Editing a nanobody against the arsenical resistance repressor ArsD

The surface covered by this nanobody was a patch of loops and helix, with a mix of hydrophobic, polar and charged side chains, on ArsD, the arsenical resistance operon transcriptional repressor from Bacillota. All structures and binding effects here were computed, so treat them as plausible guesses rather than measurements.

The target, possibly one domain of the full protein: MENQTKTKIIVYGLKNDAPAQSGGCGCGPEGCGPQATMGEMYDEMVADLSGKMDNLEFEFIDVMENDLDDESEVVDLMKKEFPIPYVQINDKLRFYGGISSQAIYNDITKA

The starting nanobody: QVQLVESGGGLVQPGRSLRLSCAASGYTVSSHRNAWYRQAPGKQRELVASISSKGTTDYADSVKGRFTISRDNGKNTVYLQMNSLKPEDTAVYYCNVLYGLYWGQGTQVTVSS

A model of the two together, with the target as the first chain:
């Protein structure tokens, strides 16, 4: 019997852009290459969490390709200048500024 | 890639008018909320005017009746018509899209005798 309760993970961001705090060349171990886009970061998160957990639903909402509800938490964070991407878990905005598989996993499991 | 380029700022006398332009590329200006903000030296950046994707406009109380936001979809450009300028309107003016996802570099407006 399949479990019908699913954890919904929605990322709001710009599919083809890197997060705002990636503005300079961060010469870490990988050198000075292009930063991953929010879409690429999302895809990596999906792949990682799908290998660790069942009963997840994923969606990426590109904020330039969609109208946003002016009364939503997403718009409220934008008005307060919190940086995208935003990570929403079960209709509550939980994280902003990046996409961390580990932080999302910990939030879902409360481990 | 979204870019916003402001122009039209300058030094003007009180009571005069200026029209600021924000040329947009990488998106269609009619598809999203665009806005003008301003920041005077030593002050917080403040919203001046906005226009939603549906064409609904909103204005700060300090500029109502004097400033008008508009857009020209054929030129993909957002405008701020500033009439009856006062010294307190002196600031760097920035256009942005979608509550600050992208910002222009700003254009200086100085209102002084």
């Amino acid at each position: 019997m399949e479990n019908q309760t699913k954890t919904k993970i929605i990322v709001y961001g710009l599919k083809n852009d890197a997060p705002a705090q990636s503005g300079g060349c961060g010469c870490g171990p990988e050198g000075c290459g292009p930063q991953a886009t929010m879409g690429e970061m999302y895809d990596e998160m999906v792949a990682d969490l799908s290998g660790k957990m069942d009963n997840l639903e994923f969606e990426f909402i590109d904020v330039m390709e969609n109208d946003l509800d002016d009364e939503s938490e997403v718009v409220d964070l934008m008005k307060k200048e919190f940086p995208i991407p935003y990570v929403q878990i079960n209709d509550k905005l939980r994280f902003y500024g990046g996409i961390s598989s580990q932080a999302i996993y910990n939030d879902i499991t409360k481990a | 890639q979204v870019q916003l380029v402001e122009s039209g700022g300058g030094l003007v006398q009180p009571g005069r008018s200026l029209r600021l332009s924000c040329a947009a590329s990488g998106y269609t200006v009619s598809s999203h909320r665009n806005a003008w903000y301003r920041q005077a030296p030593g002050k917080q950046r403040e919203l001046v005017a906005s226009i939603s994707s549906k064409g609904t406009t909103d204005y700060a109380d300090s500029v109502k009746g004097r400033f008008t936001i508009s857009r020209d979809n054929g030129k993909n450009t957002v405008y701020l018509q500033m009439n009856s300028l006062k010294p307190e309107d002196t600031a760097v003016y920035y256009c942005n899209v979608l509550y600050g996802l992208y910002w222009g570099q700003g254009t200086q407006v100085t209102v002084s005798s």

Numbering runs sequentially along each chain and follows no antibody scheme. The starting design, the first running best, could not be placed reliably on ArsD.

1. The CDR1 edits S31G and H32Y were predicted to destabilize the complex. They removed a small hydroxyl side chain and exchanged an imidazole for a larger phenol, but with neither design reliably docked, no contacts explained the loss.

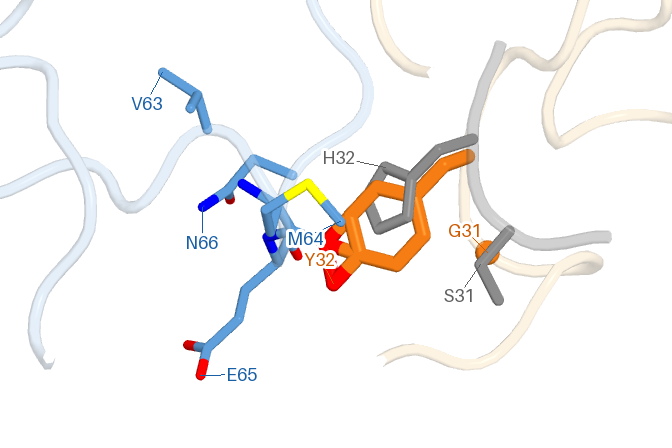
H32Y and S31G with target Val63, Met64, Glu65 and Asn66, showing old side chains in gray, new ones in orange and target residues in blue. Throughout, dashed lines are the polar contacts of just the one model drawn; only those that persist from model to model count as bonds in the text.

2. With Y27M in CDR1 and Y99V in CDR3, predicted affinity was lower than for the start. Both positions lost an aromatic ring and a hydroxyl. The binding mode stayed uncertain, and neither edit could be singled out.

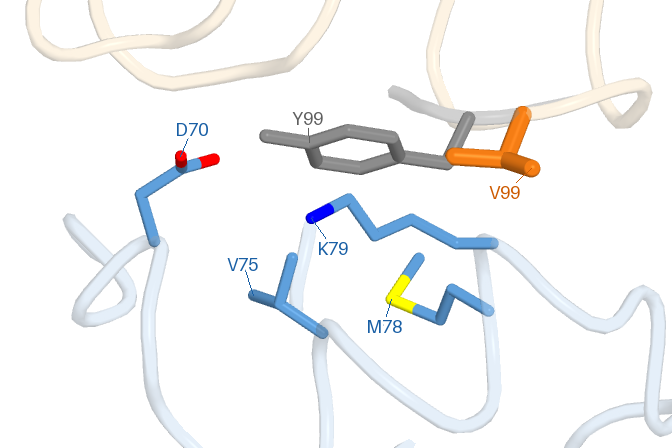
Y99V with target Asp70, Val75, Met78 and Lys79.

3. The CDR3 mutant Y99H, L101W, Y102V was predicted to bind worse. It shifted bulk from positions 99 and 102 to 101 without producing an interface dependable enough to interpret.

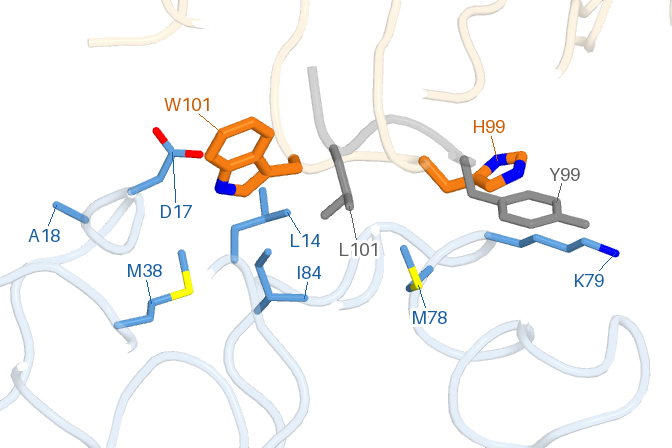
L101W and Y99H with target residues including Leu14, Met78, Lys79 and Ile84.

4. Combining S31T in CDR1 with V97I and Y102Q in CDR3 weakened the modelled interaction. Two side chains grew by a carbon and a ring became an amide, but the placement remained unresolved, as did the cause.

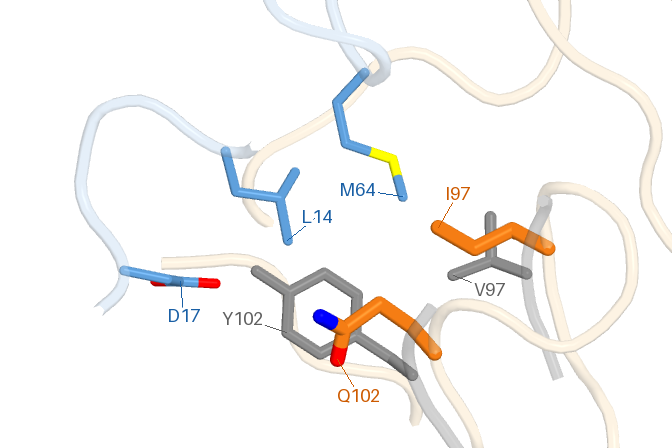
Y102Q and V97I with target Leu14, Asp17 and Met64.

5. For Y27V, L98F and Y99L, the predicted effect was negative. Removing a ring from CDR1 and relocating one within CDR3 gave no trustworthy contacts, and the start remained the running best.

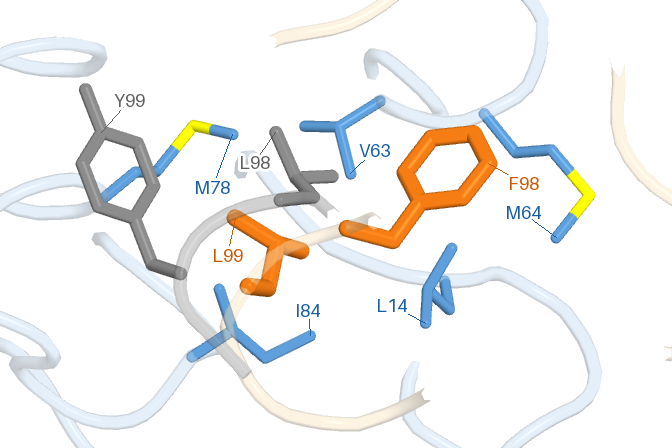
Y99L and L98F with target Leu14, Val63, Met64, Met78 and Ile84, the old binder superimposed on the new pose.

6. S31K in CDR1 and S53N in CDR2 were predicted to stabilize the complex, and both were carried forward. The nanobody now adopted a well-defined position, with its Lys31 and Asn53 just grazing target Asp67. An amine and an amide plausibly suited this acidic loop, although such light contact hardly explained the gain.

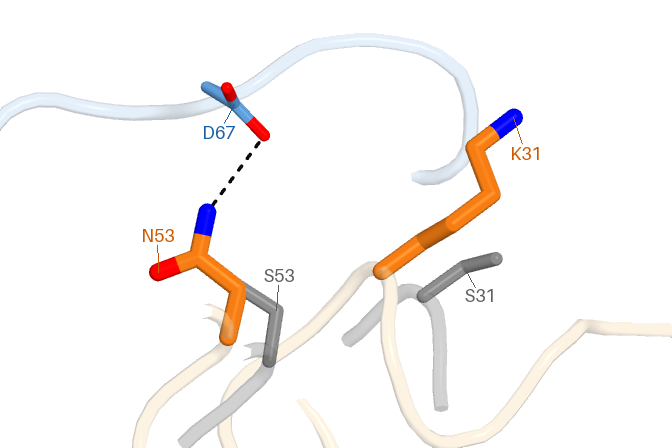
S53N and S31K with target Asp67.

7. Adding V97T and L101I to CDR3 lowered predicted affinity. In the running best, binder Val97 rested against target Met64, and binder Leu101 against target Leu14, Met64 and Ile84. The mutant no longer docked convincingly. A hydroxyl at 97 or altered branching at 101 may have fitted this greasy patch poorly.

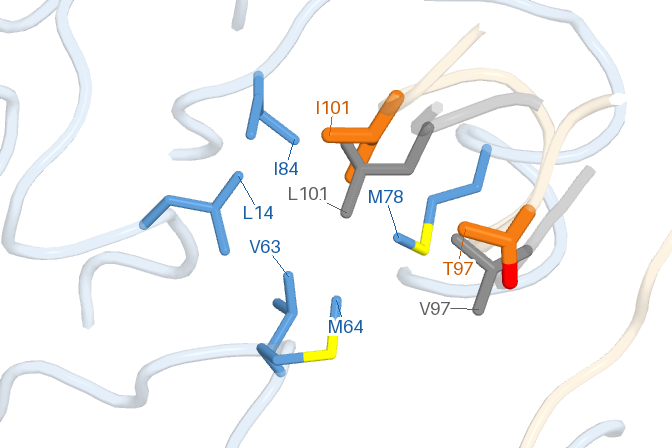
L101I and V97T with target Leu14, Val63, Met64, Met78 and Ile84.

8. The modelled interaction for L98I, L101F and Y102F was weaker. Binder Leu98 had contacted target Val63 and Met64, while binder Tyr102 had shared target Leu14 and Met64 with its neighbor Leu101 and hydrogen-bonded to target Asp17. The defined pose was lost. Phenylalanine cannot make that side-chain hydrogen bond, though the new shapes at 98 and 101 could equally have been responsible.

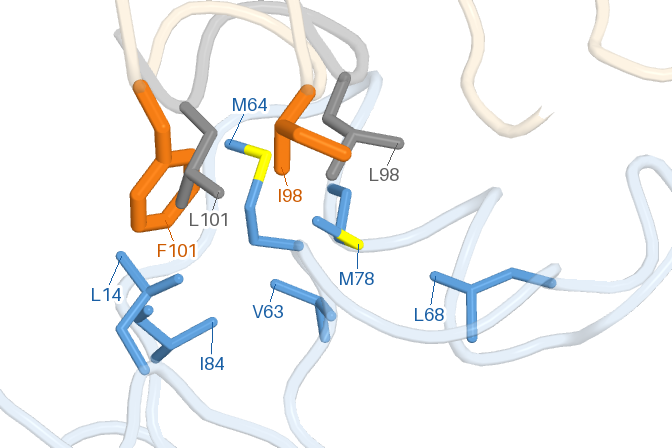
L101F and L98I with target residues including Leu14, Val63, Met64 and Ile84.

9. A mutant with R33G in CDR1 and L98F and Y99E in CDR3 was predicted to bind far worse. Binder Arg33 had lacked a stable partner, but Leu98 had covered target Val63 and Met64, and binder Tyr99 had lain along target Val75, Met78 and Lys79. No reliable placement survived. Disturbed packing or a more flexible backbone at glycine might have contributed.

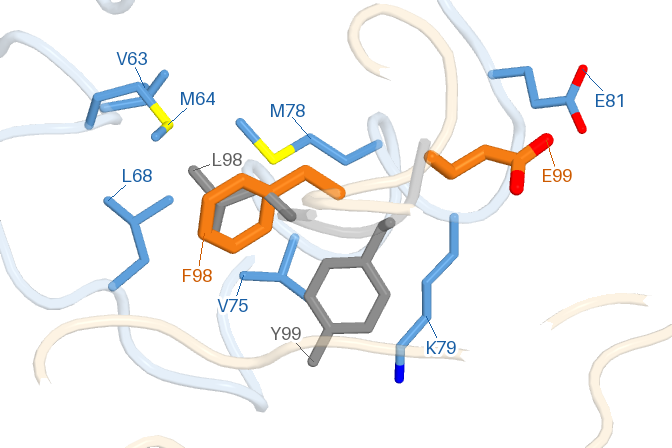
Y99E and L98F with target residues including Met64, Val75, Met78 and Lys79, the mutant superimposed on the earlier pose.

10. T56R in CDR2, together with L98Y and Y99D, made predicted affinity much higher and gave the new running best. Where binder Thr56 had made no lasting contact, Arg56 formed salt bridges with target Asp70 and Glu71, and binder Ser52 gained a hydrogen bond to Asp70. Binder Tyr98 spanned target Met64 and Met78, whereas leucine had touched Val63 and Met64. Charge pairing and the ring's longer reach probably outweighed several apparent costs: binder Asp99 retained only target Lys79, binder Tyr102 left target Met64, and binder Arg33 now pressed against the likewise positive Lys79.

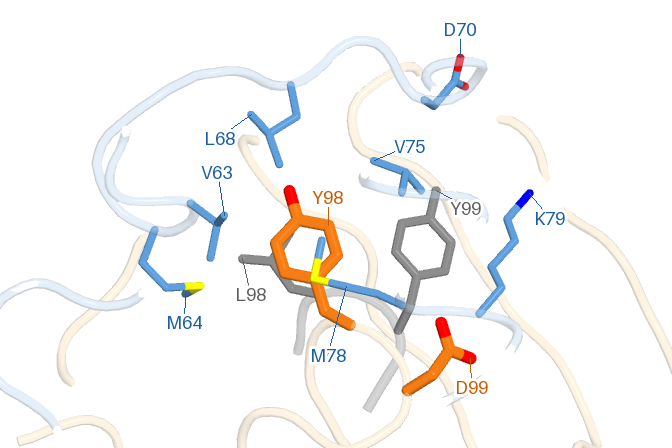
L98Y and Y99D with target residues including Val63, Met64, Met78 and Lys79.

11. The CDR2 edits K54R and D58E, plus the reversion D99Y, had a strongly negative predicted effect. Binder Lys54 had only brushed target Asp70, whereas Arg54 formed a salt bridge with target Asp69. Neither acid at 58 had a steady partner. Binder Tyr99 reached target Met78 as well as Lys79, binder Tyr102 regained target Met64, and binder Arg33 left Lys79. These changes looked favorable and did not explain the drop.

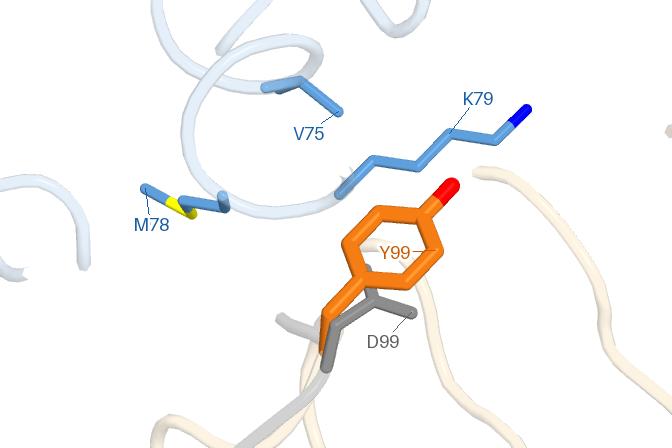
D99Y with target Val75, Met78 and Lys79.

12. K54R, Y98L and D99Y were predicted to destabilize the complex greatly. Binder Leu98 and Tyr99 resumed their earlier contacts, so position 98 traded target Met78 for Val63. Binder Arg54 found no consistent partner, Ser52 lost its hydrogen bond to target Asp70, and binder Arg33 again left target Lys79. Losing the ring at 98 may have hurt, but this mutant did not isolate it.

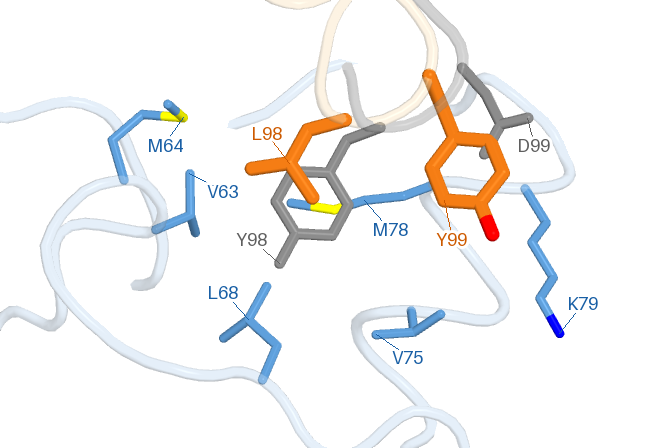
Y98L and D99Y with target residues including Val63, Met64, Met78 and Lys79.

13. With just K54R and D99Y, the modelled interaction became much weaker. Binder Arg54 paired with target Asp69 and binder Tyr99 lay against target Met78 and Lys79, while binder Ser52 and Arg33 lost their packing against target Asp70 and Lys79, respectively. The contacts offered little explanation, but a large loss evidently required neither D58E nor Y98L.

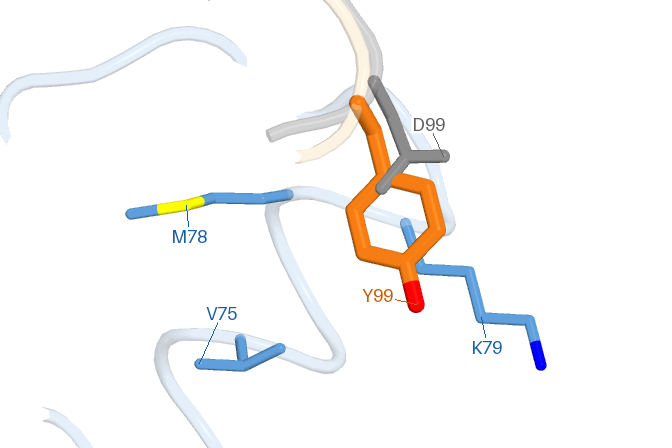
D99Y with target Val75, Met78 and Lys79.

14. Predicted affinity for Y27A, N53S and R56Y was far lower. In the running best, binder Tyr27 had leaned on target Met64, Asn53 had hydrogen-bonded to the backbone of target Leu68, and Arg56 had paired with target Asp70 and Glu71. The mutant had no dependable pose, plausibly because shortening the first two side chains and neutralizing the third removed anchors across the site.

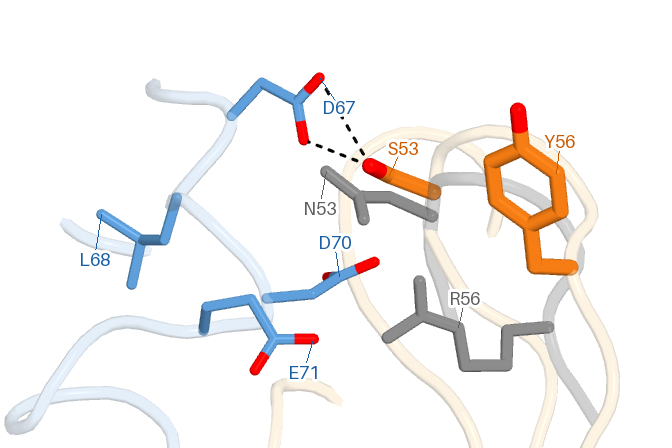
N53S and R56Y with target Asp67, Leu68, Asp70 and Glu71.

15. The R33T, K54R mutant was predicted to bind much worse. Threonine removed the positive charge beside target Lys79, and arginine preserved the one near target Asp70, yet the nanobody could no longer be placed with confidence. The old contacts did not account for this.

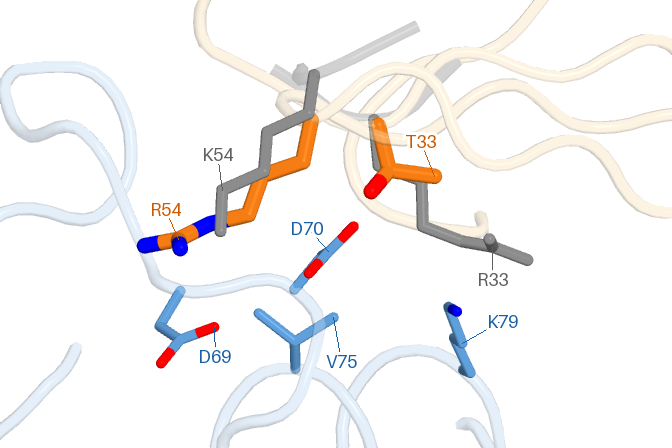
K54R and R33T with target Asp69, Asp70, Val75 and Lys79.

16. Pairing R33T with D99Y strengthened the modelled interaction, and both edits were kept. Binder Thr33 only skimmed target Val75, and binder Tyr99 covered target Met78 and Lys79. Binder Asp58 gained a salt bridge to Lys79, and binder Arg56 added packing against target Glu71. Removing the arginine at 33 may have freed Lys79 to pair with an acid. Each edit had fared badly alongside K54R, suggesting that Arg54 was harmful, that these edits needed each other, or both.

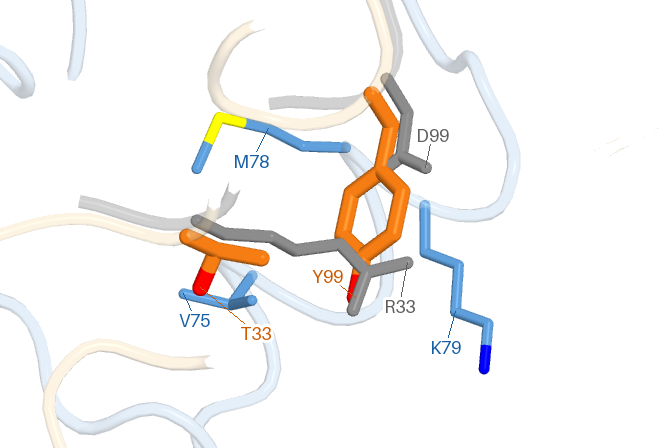
D99Y and R33T with target Val75, Met78 and Lys79.

Mutant 16 was the best overall, with a confidently modelled interface and far higher predicted affinity than the start. It carried S31K, R33T, S53N, T56R and L98Y, with position 99 back at tyrosine.

The final nanobody: QVQLVESGGGLVQPGRSLRLSCAASGYTVSKHTNAWYRQAPGKQRELVASISNKGRTDYADSVKGRFTISRDNGKNTVYLQMNSLKPEDTAVYYCNVYYGLYWGQGTQVTVSS

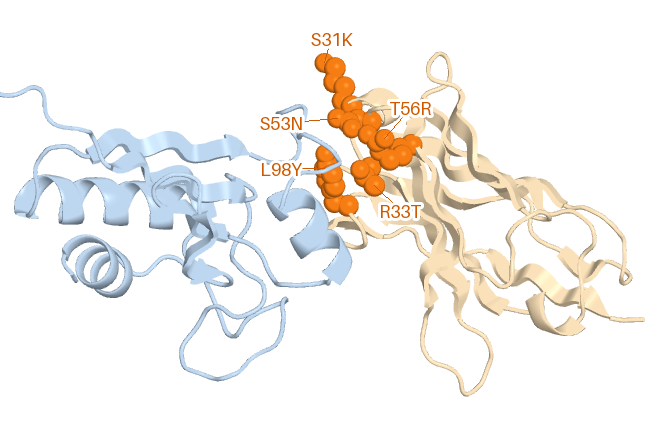
The final complex, with ArsD in pale blue, the nanobody in pale orange and side chains that differ from the start as orange spheres.

On the hydrophobic part of ArsD, the predictions favored aromatic and aliphatic side chains. Binder Tyr27, His32, Val97 and Tyr98 surrounded target Met64, with His32 also hydrogen-bonding to its backbone and Tyr98 extending to target Leu68 and Met78. Binder Tyr99 covered target Met78 and Lys79, binder Leu101 met target Ile84, and binder Tyr102 touched target Leu14 while hydrogen-bonding to Asp17.

On the acidic loop from target Asp67 to Glu71, they favored a polar, positive CDR2: Ser52 and Asn53 for hydrogen bonds, Lys54 for packing and Arg56 for salt bridges. Around target Lys79, the preferred combination was binder Asp58, Tyr99 and a small, neutral Thr33.

The predictions argued against arginine at 54, removing the ring at 27, and the substitutions tried at 97, 101 and 102. Since all of these came with other edits, they remained cautions rather than firm rules.